Tuning a nanobody against archaeal elongation factor 1-beta

The starting design is a 113-residue nanobody that sits across the beta strands of elongation factor 1-beta from a Thermoproteota archaeon. All structures and binding changes here come from computational prediction, with nothing measured at the bench.

Target sequence: MIGMARVLSLYRILVPPEVDLDAVKGAIPSALSEIGVQILEIEEAPLAFGVTAIRILLSAPEEEGVTDRIGEALSSIEGVSSVELERESRQG

Starting nanobody: DVQLVESGGGLVQPGGSLRLSCAASESLIRLGPMAWYRQGPGEQRELVAVIARGGATEYADSVKGRFTISRDNAKNMVYLLMSNLRPEDTAVYYCNRFEAEPWGQGTQVTVSS

Backbone model:
Amino acid sequence: MIGMARVLSLYRILVPPEVDLDAVKGAIPSALSEIGVQILEIEEAPLAFGVTAIRILLSAPEEEGVTDRIGEALSSIEGVSSVELERESRQG
Amino acid sequence: DVQLVESGGGLVQPGGSLRLSCAASESLIRLGPMAWYRQGPGEQRELVAVIARGGATEYADSVKGRFTISRDNAKNMVYLLMSNLRPEDTAVYYCNRFEAEPWGQGTQVTVSS
């Protein structure tokens, strides 16, 4: 298919200190597997009070509701306390 | 406040090449993903290429195979190597932290015979 639009987006999820961070990171690809995403990077940074942010840079097909579906899928991962779409860009 | 300074633009013939540079005033490691955008006359700014902190890249379909984004974290530099340039690549090119303020002044690329 020629000329299909994609959206690149940066999500941030928060993981509390009592949660196994490696388990959350490991669950991300499978949680997103049915959405047709390409994951460019998953990286973590400590925030405060032992909470860790995981930033996920990904590319997904530009379909109605795709960013909501990604947010819902990430929210469903056991241990994730919040999900935020930080930034996005359409790729033509 | 991060400052991003683009350079390397100019006038080039179709089929030619240019290498754009972006100097960052802060650590690229700390800034995370970096991107090049362009804005042609009367057009909205569009994403051209993105490079993750770890080096993974993604390109707009219109430039795939012709443009290469890279980063030198030690020198705090981001680059865009443009080959086989076409008139439709004419634009002001911007380096950015992937859709985040502030935006630099950009560097003009003009592809004309």

Numbering runs sequentially along each chain, without an antibody scheme. In CDR3, Phe98 lies against target Leu8, Ser9, Leu10, Leu57, Arg87 and Ser89, while the binder's Tyr37 and Glu99 hydrogen-bond to that last serine. CDR2 covers target Leu8, Leu40 and Glu41, and its Arg53 forms a salt bridge with target Glu43. Each round is compared with the baseline, meaning the best design so far.

1. Ala52Leu with Ala56Lys, both in CDR2, comes out behind in the prediction. The alanines rest on target Glu41 and Leu40 respectively, and the variant has no reliable pose. The longer side chains may crowd this edge of the site, but neither can be blamed individually.

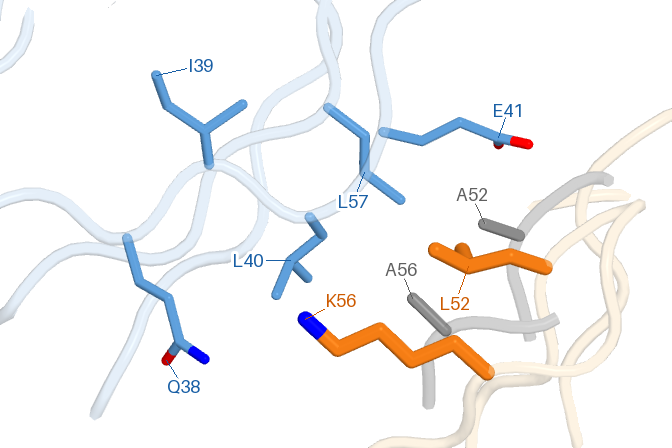
Ala52Leu and Ala56Lys near target Leu40 and Glu41, with old side chains gray, new ones orange and target residues blue. Each close-up shows one of several predicted models, with close polar atoms joined by dashes; a bond that most other predictions lack is treated as absent in the text.

2. With Gly54Asn in CDR2 and Ala100Glu in CDR3, the nanobody is predicted to bind more weakly. Gly54 makes a backbone hydrogen bond to target Glu41, and Ala100 just grazes target Arg87. Losing glycine's flexibility could strain the loop, though the new placement is too uncertain to tell.

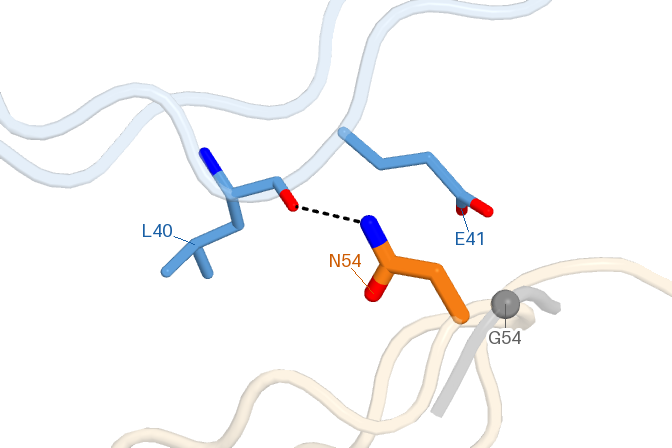
Gly54Asn beside target Leu40 and Glu41.

3. Pairing Val50Ala in CDR2 with Arg97Ile in CDR3 puts the design behind in the prediction. Val50 rests on target Leu8, while Arg97 sits near the similarly charged target Arg87. Lost hydrophobic packing may outweigh any relief of repulsion, but there is no dependable pose to check.

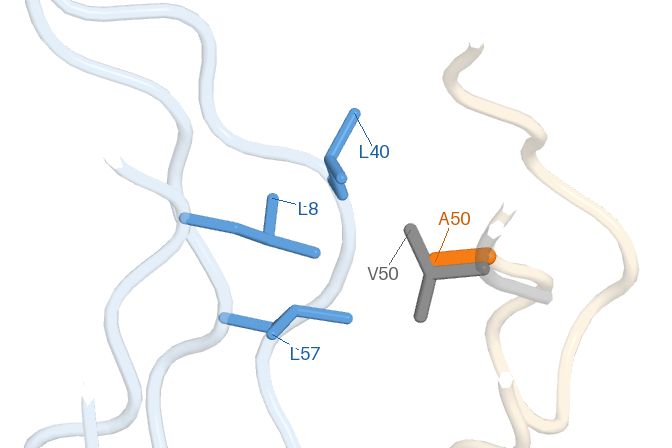
Val50Ala among target Leu8, Leu40 and Leu57.

4. Ile29Ala, in CDR1, comes out ahead in the prediction and becomes the baseline. Neither side chain touches the target consistently, so the contacts don't explain the gain.

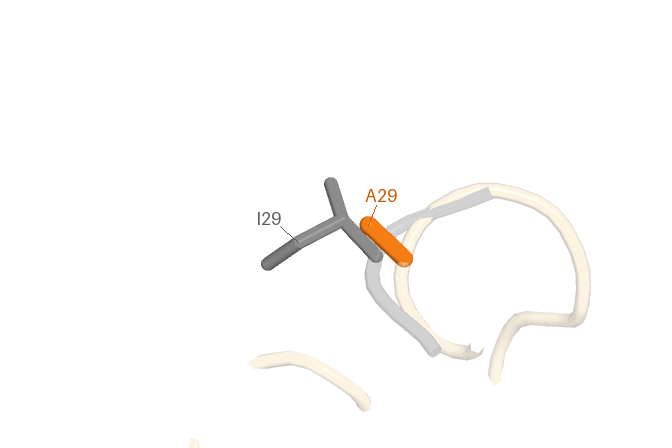
Ile29Ala, with no target residue near enough to draw.

5. Ala52Thr is predicted to bind much more weakly. Alanine fits against target Glu41, whereas the threonine variant cannot be placed with confidence. A branched side chain may be awkward in CDR2 as it currently stands.

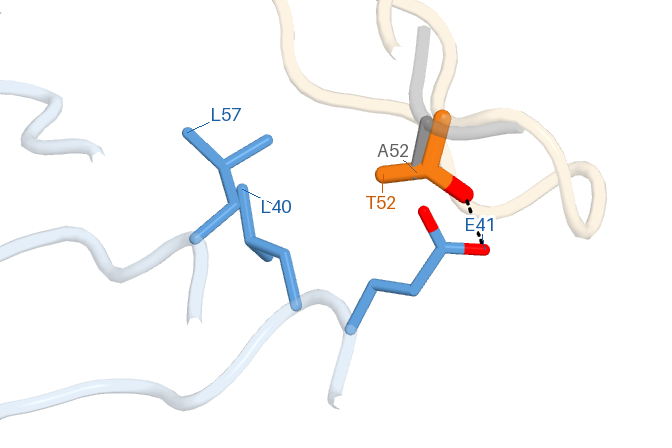
Ala52Thr near target Leu40, Glu41 and Leu57.

6. Arg53Glu plus Glu99Val falls far behind in the prediction, leaving the pose uncertain. The first substitution replaces the salt-bridge partner of target Glu43 with a like charge, and the second removes the side chain that hydrogen-bonds to target Ser89. Repulsion is a plausible cause, though the two effects aren't separated.

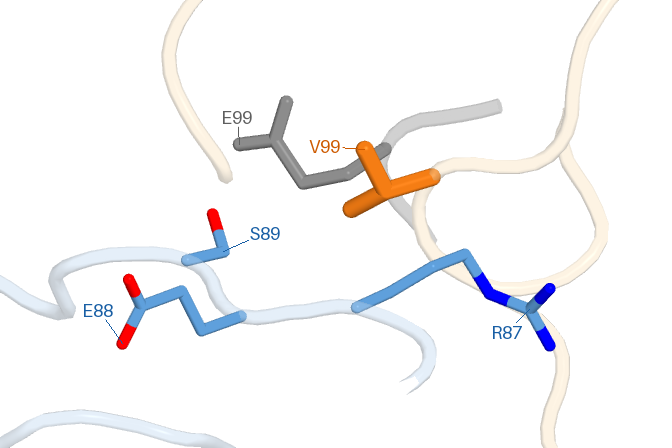
Glu99Val alongside target Arg87, Glu88 and Ser89.

7. Glu58Thr, in CDR2, is predicted to bind much more tightly and joins the baseline. Glutamate leans on target Leu8, whereas threonine contacts target Leu40 and hydrogen-bonds to target Gln91. Its methyl and hydroxyl groups seem well suited to this partly greasy, partly polar spot. Nearby, the binder's Tyr59 loses its backbone hydrogen bond to target Gln91, while framework Asp61 gains a backbone-to-backbone bond with target Gly92.

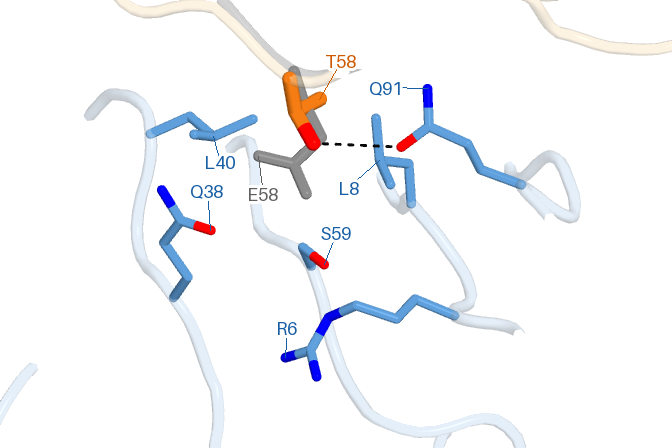
Glu58Thr among target Leu8, Leu40 and Gln91.

8. Thr58Glu together with Ala100Glu comes out far behind in the prediction. Glu100 gains a salt bridge with target Arg87, but Glu58 gives up the target Leu40 contact and Gln91 hydrogen bond, merely resting on Leu8 and Gln91. The bond from Asp61 to target Gly92 also goes. Given round 7, the reversion probably costs more than the salt bridge returns.

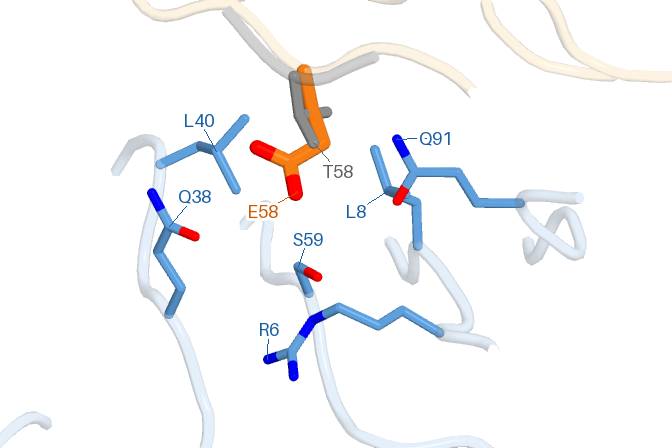
Thr58Glu with target Leu8, Leu40 and Gln91.

9. On its own, Val50Ala is predicted to bind more weakly. Alanine scarcely reaches target Leu8, which valine covers. Although the binder's Leu47 and Ala52 pick up contacts, Phe98 leaves target Leu10 and Asp61 loses its bond to target Gly92. Valine's bulk appears to help seat the wider interface.

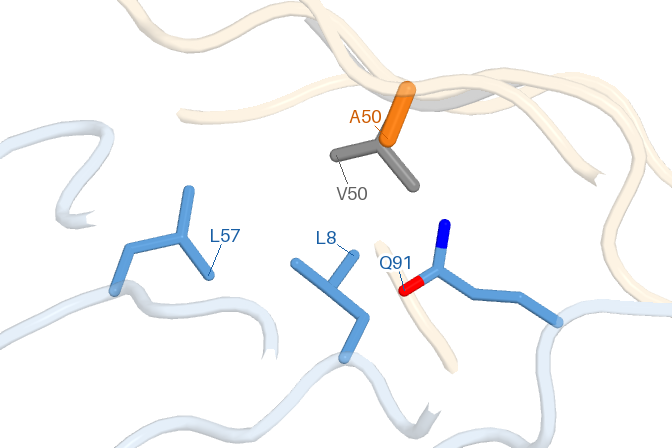
Val50Ala near target Leu8, Leu57 and Gln91.

10. Pro33Trp, in CDR1, lands far behind in the prediction. Proline sits against target Leu57, and with tryptophan no convincing pose emerges. The large indole probably doesn't fit, and the loop may also miss proline's rigidity.

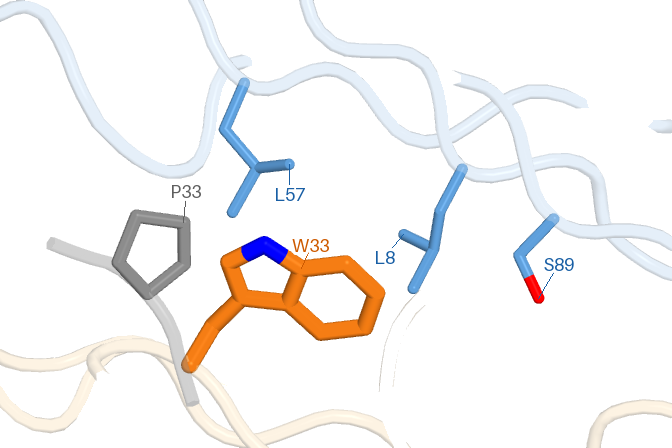
Pro33Trp beside target Leu8, Leu57 and Ser89.

11. The variant carrying Thr58Ile and Tyr59Pro is predicted to bind more weakly. Isoleucine touches target Leu40 and Gln91 but lacks the hydroxyl that bonds to the latter, and Asp61 again loses its bond to target Gly92. Binder position 59 only brushes the target either way. This suggests the hydroxyl matters, although proline could also disturb the backbone.

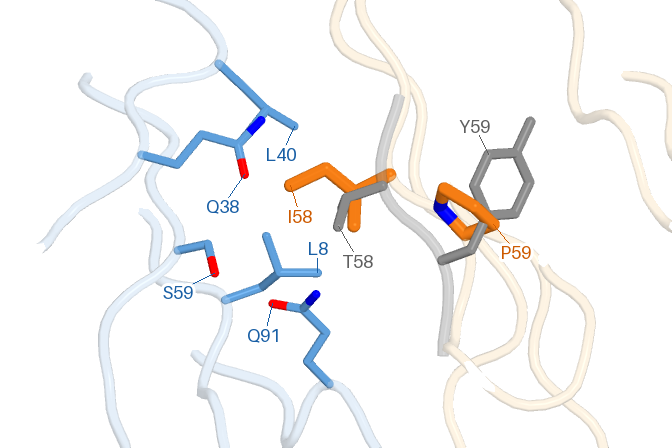
Thr58Ile and Tyr59Pro near target Leu40 and Gln91.

12. Combining Val50Ile and Arg53His leaves the design far behind in the prediction. Isoleucine keeps target Leu8 and adds Leu57. Histidine retains the backbone bond to target Glu41, but makes a hydrogen bond to Glu43 in place of the salt bridge. Histidine is mostly neutral, so lost charge may be responsible, as may crowding by isoleucine.

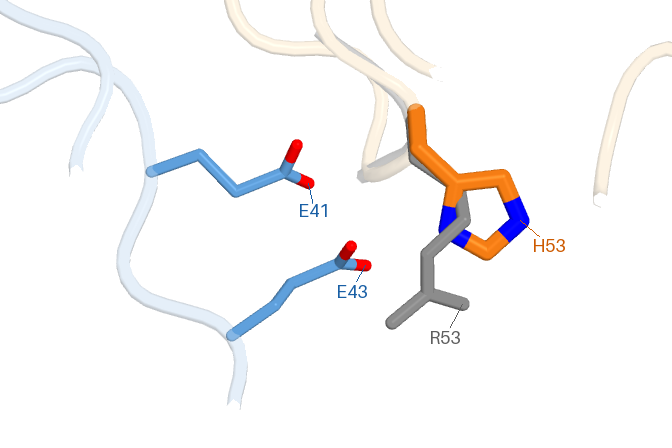
Arg53His beside target Glu41 and Glu43.

13. Ala52Thr with Ala56Val comes out ahead in the prediction, and both are carried forward. Thr52 keeps alanine's contact with target Glu41, adds a hydrogen bond to it and reaches target Leu40, which Val56 now only skims. Compare round 5, where Thr52 has neither Val56 nor Thr58 nearby: its value seems to depend on its neighbours, though which one matters is unresolved.

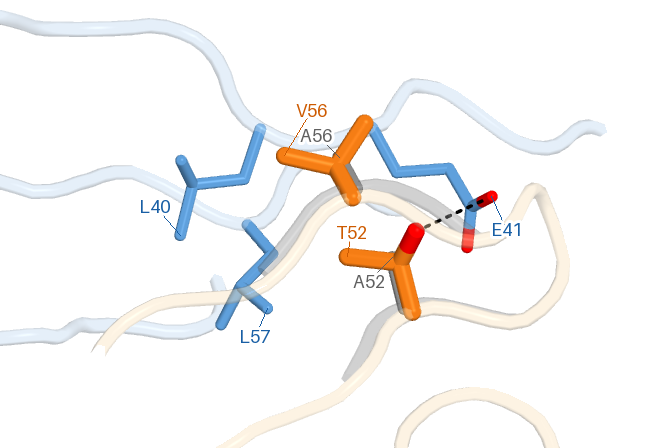
Ala52Thr and Ala56Val near target Leu40, Glu41 and Leu57.

14. With Gly32Thr in CDR1 and Glu99Gly in CDR3, the design is predicted to bind more tightly, and both enter the baseline. Where Gly32 has no stable contact, Thr32 hydrogen-bonds to target Glu41 and makes a backbone bond to target Arg55. Meanwhile, Thr52 loses its bond to that glutamate. Gly99 gives up the hydrogen bond to target Ser89 and only grazes Arg87. The new CDR1 contacts plausibly outweigh these losses, but neither substitution is tested alone.

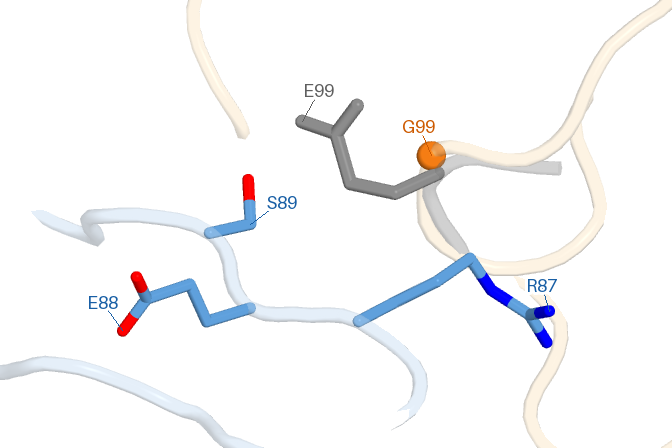
Glu99Gly alongside target Arg87, Glu88 and Ser89.

15. Phe98Tyr drops far behind in the prediction. Phenylalanine nestles among target Leu8, Leu10 and Leu57 and along the Arg87 to Ser89 strand, while the tyrosine variant has no trustworthy pose. Burying an extra hydroxyl among leucines is probably costly.

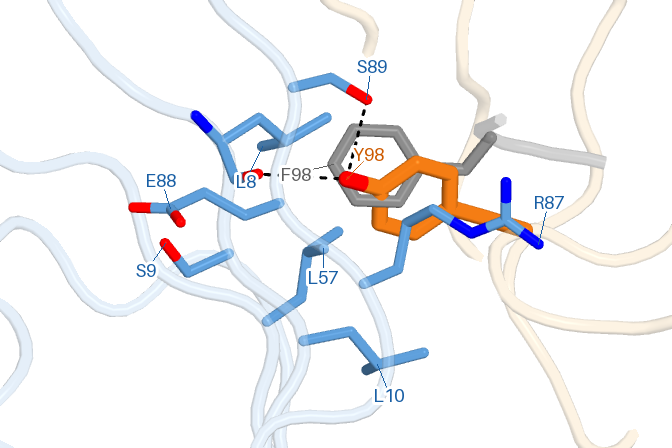
Phe98Tyr among target Leu8, Leu10, Leu57, Arg87 and Ser89.

16. Thr52Lys is predicted to bind much more weakly. Threonine fits against target Leu40 and Glu41. Lysine could in principle pair with that glutamate, yet the variant finds no reliable placement, perhaps because the side chain is too long.

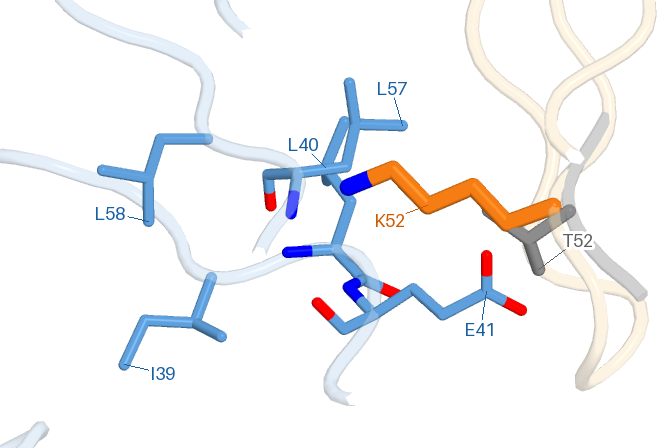
Thr52Lys, laid onto the earlier design's pose, near target Leu40, Glu41 and Leu57.

The best design overall is the one from round 14, carrying Ile29Ala, Gly32Thr, Ala52Thr, Ala56Val, Glu58Thr and Glu99Gly. It comes out far ahead of the start in the prediction, with a confidently modelled interface.

Final nanobody: DVQLVESGGGLVQPGGSLRLSCAASESLARLTPMAWYRQGPGEQRELVAVITRGGVTTYADSVKGRFTISRDNAKNMVYLLMSNLRPEDTAVYYCNRFGAEPWGQGTQVTVSS

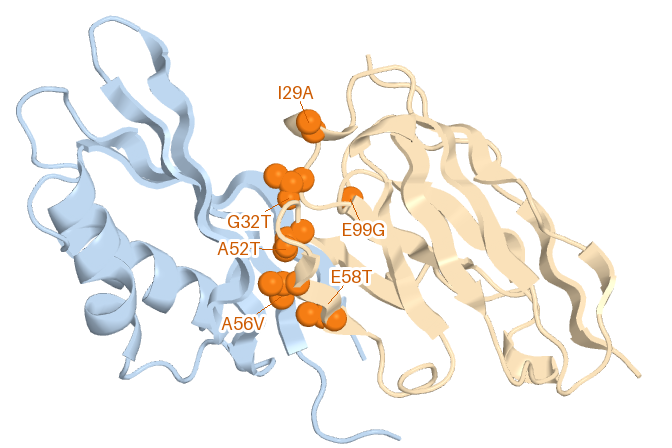
The final complex, with the target pale blue, the binder pale orange and side chains that differ from the start as orange spheres.

For this target, the predictions favor a closely fitted hydrophobic centre, with the binder's Phe98, Pro33 and Val50 covering target Leu8, Leu10 and Leu57. At the acidic edge, they favor a positive Arg53 opposite target Glu43 and compact residues at binder positions 32 and 52 beside target Glu41, with threonine gaining at each only alongside other substitutions. Toward the target's C terminus, they favor threonine at binder position 58, touching target Leu40 and bonding to Gln91, supported by framework Tyr37, Leu47 and Asp61.

In the binder, the predictions argue against tryptophan at 33, long side chains at 52, alanine at 50, glutamate at 58 and a hydroxyl on the ring at 98. They also suggest keeping the positive charge at 53, although that evidence comes only from paired substitutions.